# Mutating a minibinder against the ATP synthase epsilon chain

The starting design is a 77-residue minibinder that lays two helices across strands and loops of its target, the ATP synthase epsilon chain from Myxococcia.

Target: MDTDLATGPLRSGVLRLDVVTPAGVAVRKDVDQVEAPSVDGEFGVLPGHLPLLAALRAGVVRYRSEGKTFVLAVGAGFAEAGGDAMTILTDRCLDAKDVDLAKTRTDLDAASKKLDAFAGAQEGAEFEELSRSVQWFQAQLEAARESGRG

Starting design: MSKREQYKELLEILIRLMEAGAKNSGDDEEFTEKLARLMAILLKNFSEEERKEAIEKVIKIFKENGKDPEIIEELLE

Modelled complex:
Amino acid sequence: MDTDLATGPLRSGVLRLDVVTPAGVAVRKDVDQVEAPSVDGEFGVLPGHLPLLAALRAGVVRYRSEGKTFVLAVGAGFAEAGGDAMTILTDRCLDAKDVDLAKTRTDLDAASKKLDAFAGAQEGAEFEELSRSVQWFQAQLEAARESGRG
Amino acid sequence: MSKREQYKELLEILIRLMEAGAKNSGDDEEFTEKLARLMAILLKNFSEEERKEAIEKVIKIFKENGKDPEIIEELLE
């Protein structure tokens, strides 16, 4: 868990990004721009963005800070943006640099086979959890690829 | 998709995230506090009956996982 960030007001042209998970705050940083994977497609957030609440699917969050682009894999969740702040609430977050490519490919293959073999109706808690696992592993591989690792 | 169907999907996601928070053994109050705030906002778009049903569902989830549901109970007014 990161230490506390400075509490002063945001500077002009800067967006405060918080990515918050059940395990703690994964990112708390002043950034120039954020792009997030809404259920209806990708959207970007700039400083001064009008209030927004969007559902996120598992996928890739990108943010730019100090001339560098950072790439995260996130699970399903929400993005709340307004004024000079954006909060992403998600069940999972992993920096693309920390993705274990070999393990993730193995986990995706196993989860995909279980999903393909699912005998019941394509609904219900067990099916949905398996589907979310597949989506999570896919998000990790996508994030790694976008960061130049995969 | 109708506006009502969109709100229902958002609520389902929110409840699932609340469950993820309740099942986490860590002590991250910020995640739950932010979700509760969003829940209050989202529930303004639902009937009183639907609002109470959703809140009681999350309270049950918290109790079943050994978590204090006080912040969720406050949504019942």

On the binder's first helix, L10, I13, L14 and L17 gather around target F78. On the second, F31, K34, L35 and L38 cover target L89 and its neighbours. Near the connecting turn, binder N24 and D28 meet target P22 and G24.

Every structure and change in binding here is predicted, not measured. Each design mutates the baseline, the best design so far.

## L to Q at position 10, A to I at 20, E to L at 30

Should we expect these mutations to change binding? No, predicted binding holds, and the baseline stays.

Binder Q10 keeps target F78 but loses A55, while binder I20 settles against target D91. Binder L30 trades a salt bridge with target R28 for nonpolar contact with V20. Gains and losses may cancel.

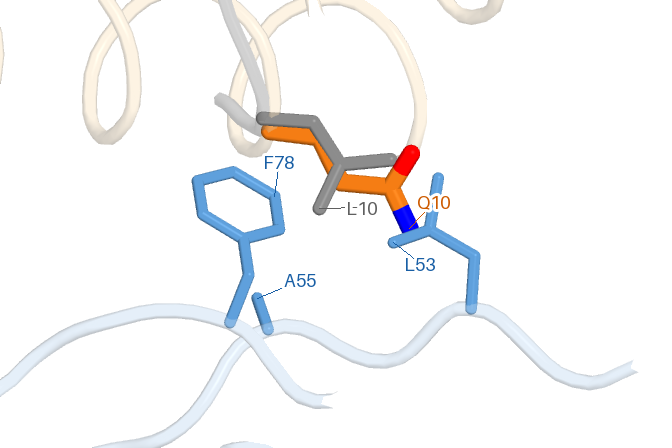
L to Q at position 10 near target A55 and F78, with the old side chain gray, the new orange and target residues blue. The close-ups each come from a single predicted structure, whose polar contacts are dashed; the discussion ignores those that don't recur across predictions.

## I to F at position 13, R to K at 16, D to Y at 28

Do these mutations disrupt association? No, modelled association is about the same, and they are not kept.

The larger binder F13 reaches target A76, but binder K16 loses the salt bridge to target E128, and binder Y28 gives up the hydrogen bond to target G24's backbone.

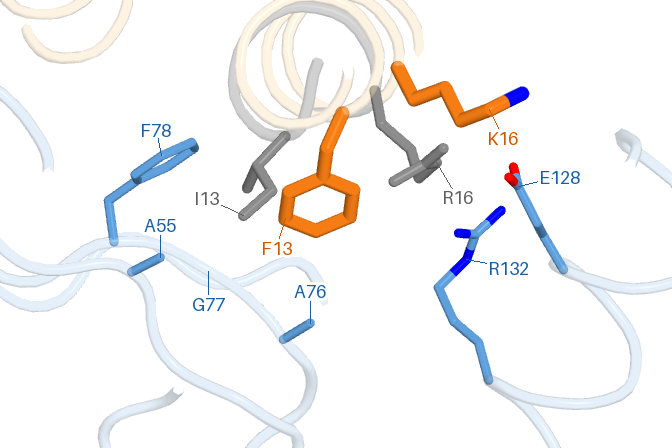
I to F at position 13 and R to K at 16, near target A76, F78 and E128.

## R to Q at position 16, F to S at 31

Does this pair leave affinity intact? No, predicted affinity drops sharply.

Binder F31 rests on target V20, T21, P22, L89 and T90, whereas serine only grazes the first three. Uncovering this patch probably costs much, though binder Q16 also loses the bridge to target E128.

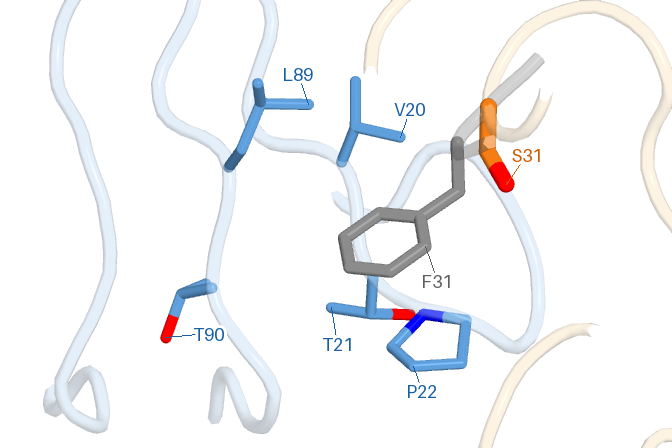
F to S at position 31, near target V20, P22 and L89.

## A to V at position 20, F to A at 31

How would these mutations change engagement? They greatly weaken computed engagement.

The binder cannot be placed reliably, so there are no new contacts to read. Losing the broad ring of binder F31 is a plausible cause.

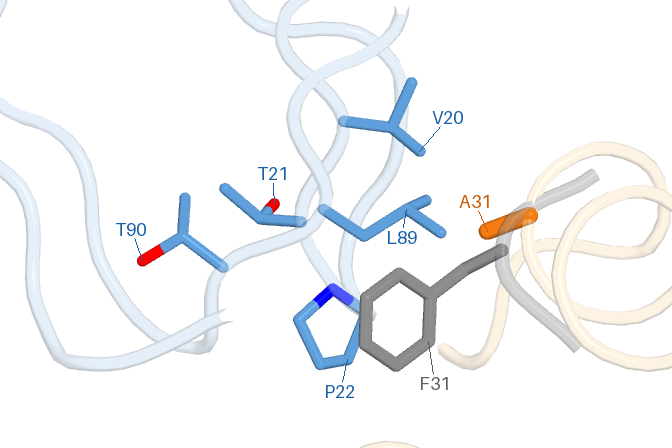
F to A at position 31, near target V20, P22 and L89.

## I to V at position 13, N to D at 24, L to W at 38

Will this design engage the target more strongly? No, about as strongly in the prediction, so the baseline stands.

The binder sits differently. Its W38 hydrogen-bonds to target E80 but leaves L89, its V13 moves to target A76, T90 and D91, and its D24 loses target P22.

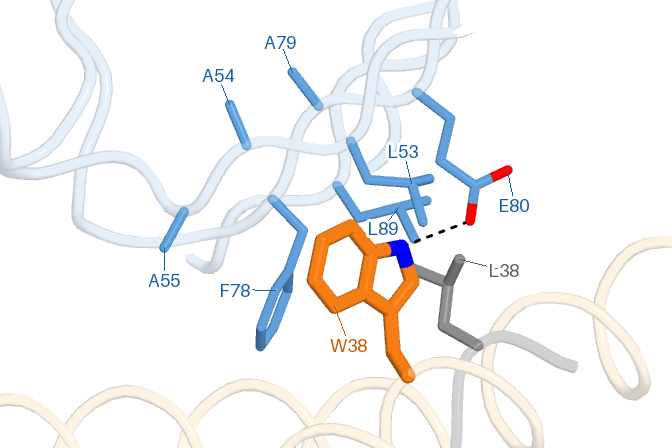
L to W at position 38, near target L53, F78 and E80.

## R to Y at position 16, L to F at 17

What's the likely effect of two new rings? Likely a large loss in predicted binding.

Binder Y16 swaps the bridge to target E128 for a hydrogen bond to R132. Binder F17 keeps leucine's partners and adds target A76, while binder F31 loses target T90. These contacts hardly explain so large a loss.

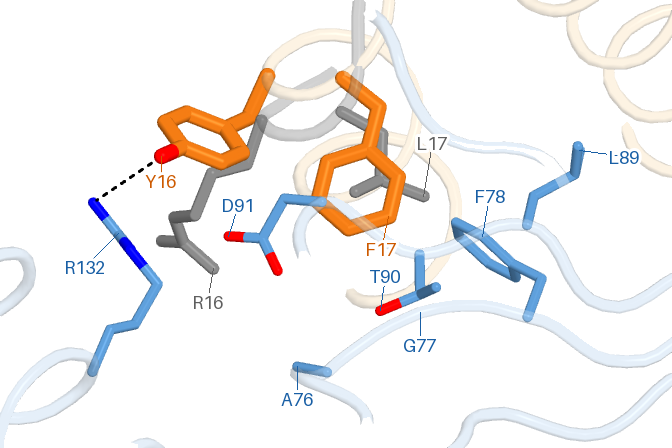
R to Y at position 16 and L to F at 17, near target F78 and R132.

## L to I at position 14, A to Y at 20, N to F at 24

Should we expect this trio to preserve binding or change it? Change it, much for the worse, as modelled.

Binder I14 retains target F78, and the new rings reach target R132 and A23. However, binder R16, L17 and L38 lose target E128, F78 and L53 respectively, suggesting that bulk near the turn unseats both helices.

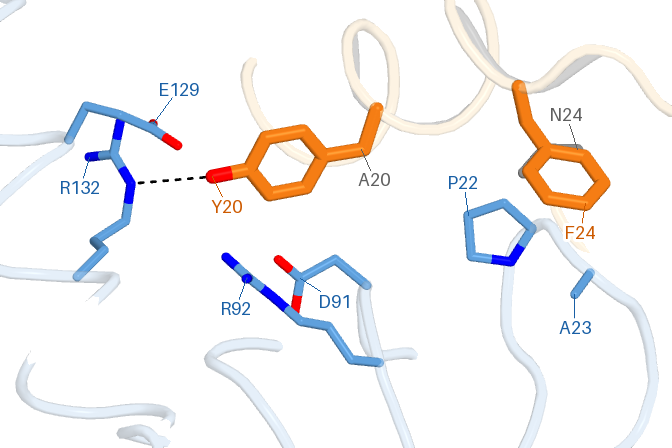
A to Y at position 20 and N to F at 24, near target P22, D91 and R132.

## R to K at position 16, D to R at 28, L to H at 35

Do these mutations disrupt association? Yes, predicted association suffers badly.

Binder R28 touches target P22 but loses the bond to G24. The binder shifts, taking its I13 and L17 off target F78, although its K16 still pairs with target E128. Polar histidine may be a poor partner for target L89.

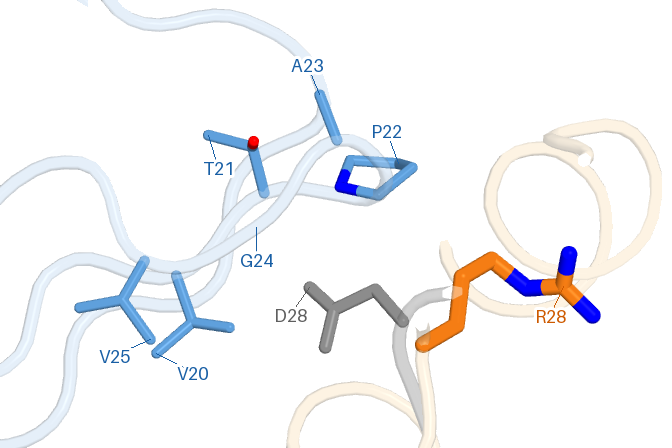
D to R at position 28, near target P22 and G24.

## D to W at position 28, K to Y at 34

Does affinity survive this pair? No, computed affinity falls steeply.

Binder W28 leans on target P22 without bonding to G24, and binder Y34 loses target V20. Binder R16's salt bridge also goes. Lysine's flexible stem may fit these strands better than a rigid ring.

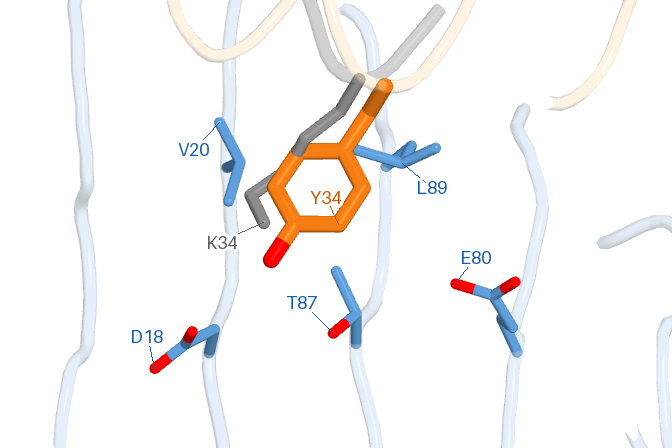
K to Y at position 34, near target V20, T87 and L89.

## L to N at position 10, K to L at 34

How would this pair change engagement? It weakens modelled engagement.

Binder N10 loses target A55, and binder L34 loses target T87. Elsewhere, binder L42 gains target F78, but binder L38 and R16 let go of target L89 and E128. The shorter replacements may cover too little surface.

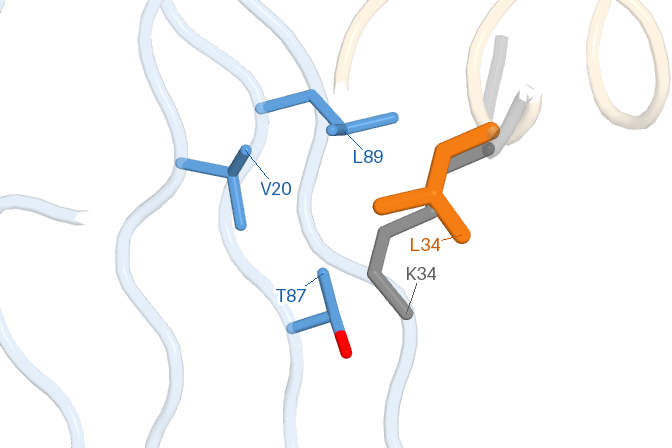
K to L at position 34, near target V20, T87 and L89.

## L to M at position 14, D to S at 28

Will these mutations let the binder engage more strongly? Yes, it is predicted to, and this design becomes the baseline.

Binder M14 stays on target F78. Binder S28 hydrogen-bonds to the backbone of target P22 instead of G24, and binder N24 joins it. A small polar residue may let the turn nestle closer, though methionine could also contribute.

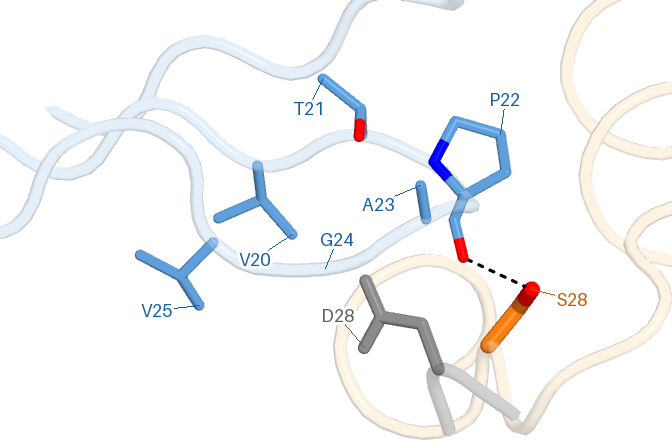
D to S at position 28, near target P22 and G24.

## F to N at position 31, L to V at 38

What's the likely effect here? Likely a heavy loss in computed binding.

Binder N31 retains only target V20, the shorter binder V38 misses target L89, and binder S28 comes off target P22. Removing hydrophobic bulk seems to loosen the second helix's hold.

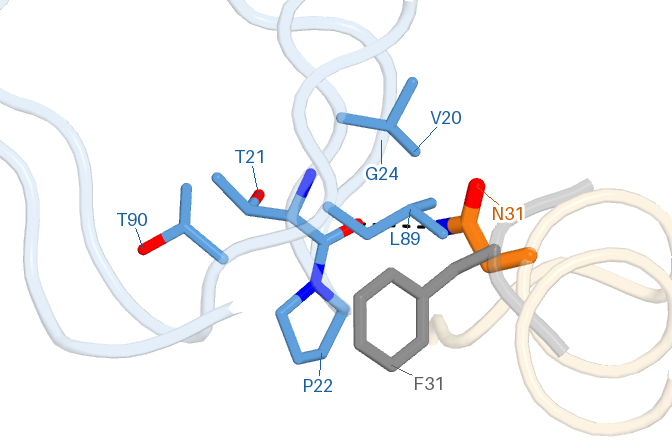
F to N at position 31, near target V20, P22 and L89.

## R to Q at position 4, I to L at 13

Should we expect this pair to leave binding intact or change it? Change it, for the better in the prediction, and both mutations join the baseline.

Binder L13 adds target A76 to G77 and F78, while binder L10 loosens. Position 4 makes no lasting contact before or after, so leucine's shape is the likelier cause, though it is not tested alone.

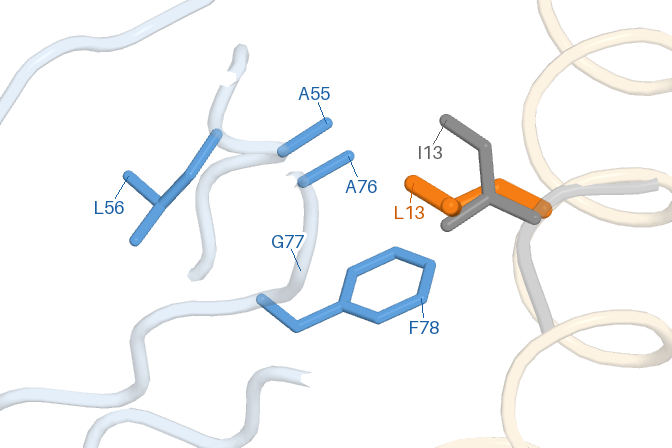
I to L at position 13, near target A76, G77 and F78.

## L to Y at position 13, L to N at 17, L to V at 35

Does replacing these leucines disrupt association? Yes, modelled association is severely disrupted.

The binder shifts. Its Y13 hydrogen-bonds to target A76's backbone, but its N17 abandons target G77, F78 and D91, and its V35 moves from target L89 to F78. One hydrogen bond apparently cannot replace the lost packing.

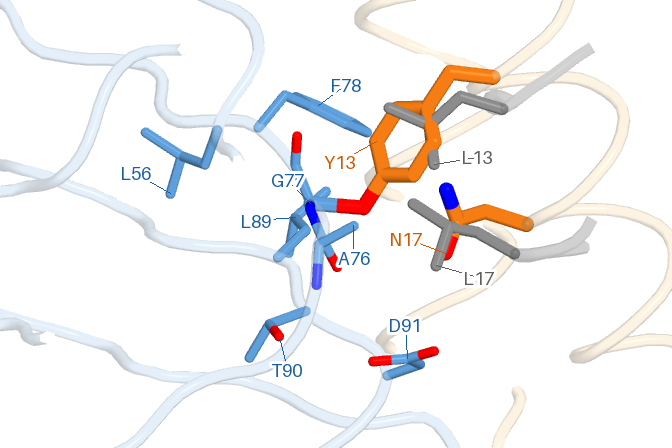
L to Y at position 13 and L to N at 17, near target A76, F78 and D91.

## R to H at position 16, L to H at 17, I to V at 41

Does this trio leave affinity intact? No, predicted affinity plunges.

Binder H17 holds only target F78, while binder H16 and V41 merely brush the target. Binder N24 and S28 slip from target P22. A polar ring probably fills leucine's place poorly.

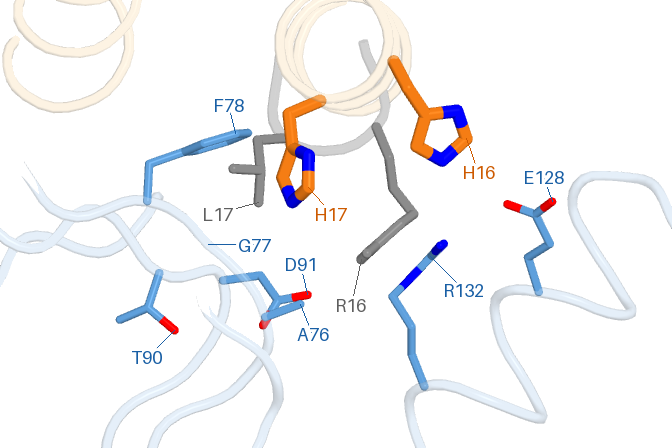
R to H at position 16 and L to H at 17, near target F78 and R132.

## Q to R at position 6, L to E at 10, N to S at 24

How would these mutations change engagement? They strengthen computed engagement, and all are kept.

Binder R6 forms a salt bridge with target D40, where glutamine had no stable partner. Binder E10 lies against target A55 and F78, which leucine had been only skimming. Binder S24 preserves the hydrogen bond to target P22, though binder S28 loses its own. The new charge pair may help, but its share is unknown.

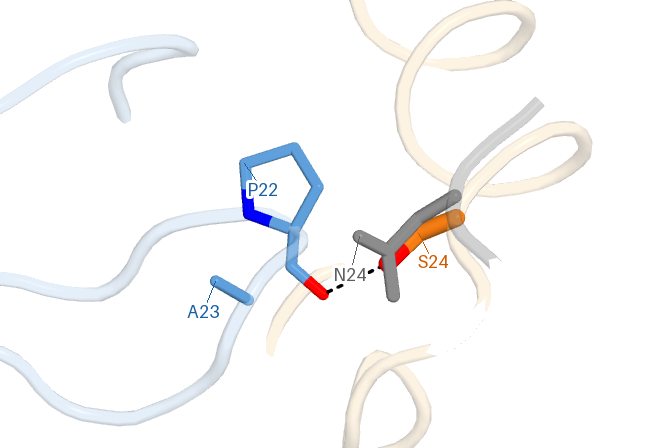
N to S at position 24, near target P22 and A23.

## What this target wants

That last design is the best overall, with a confidently modelled interface and far better predicted binding than the start. It carries Q4, R6, E10, L13, M14, S24 and S28.

Final design: MSKQERYKEELELMIRLMEAGAKSSGDSEEFTEKLARLMAILLKNFSEEERKEAIEKVIKIFKENGKDPEIIEELLE

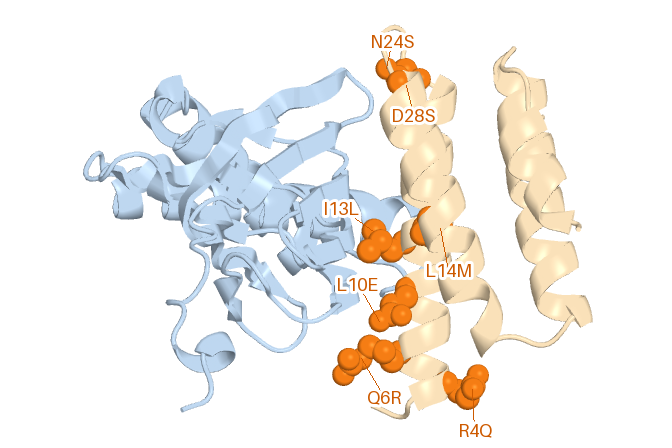
The final complex, with the target pale blue, the binder pale orange and mutated side chains as orange spheres.

Because mutations come in groups, each position's role is inferred. The predictions favor a hydrophobic core, with binder F31 spanning target V20, P22 and L89, binder L13, M14 and L17 around target F78, and binder L35, L38 and the stem of K34 over target L89. At the edges, they favor small polar residues at binder positions 24 and 28, beside target P22, and a positive charge at position 6, facing target D40.

They disfavor small or polar residues at binder position 31, replacing leucine at 17 or 35 or lysine at 34, and placing rings at both 20 and 24.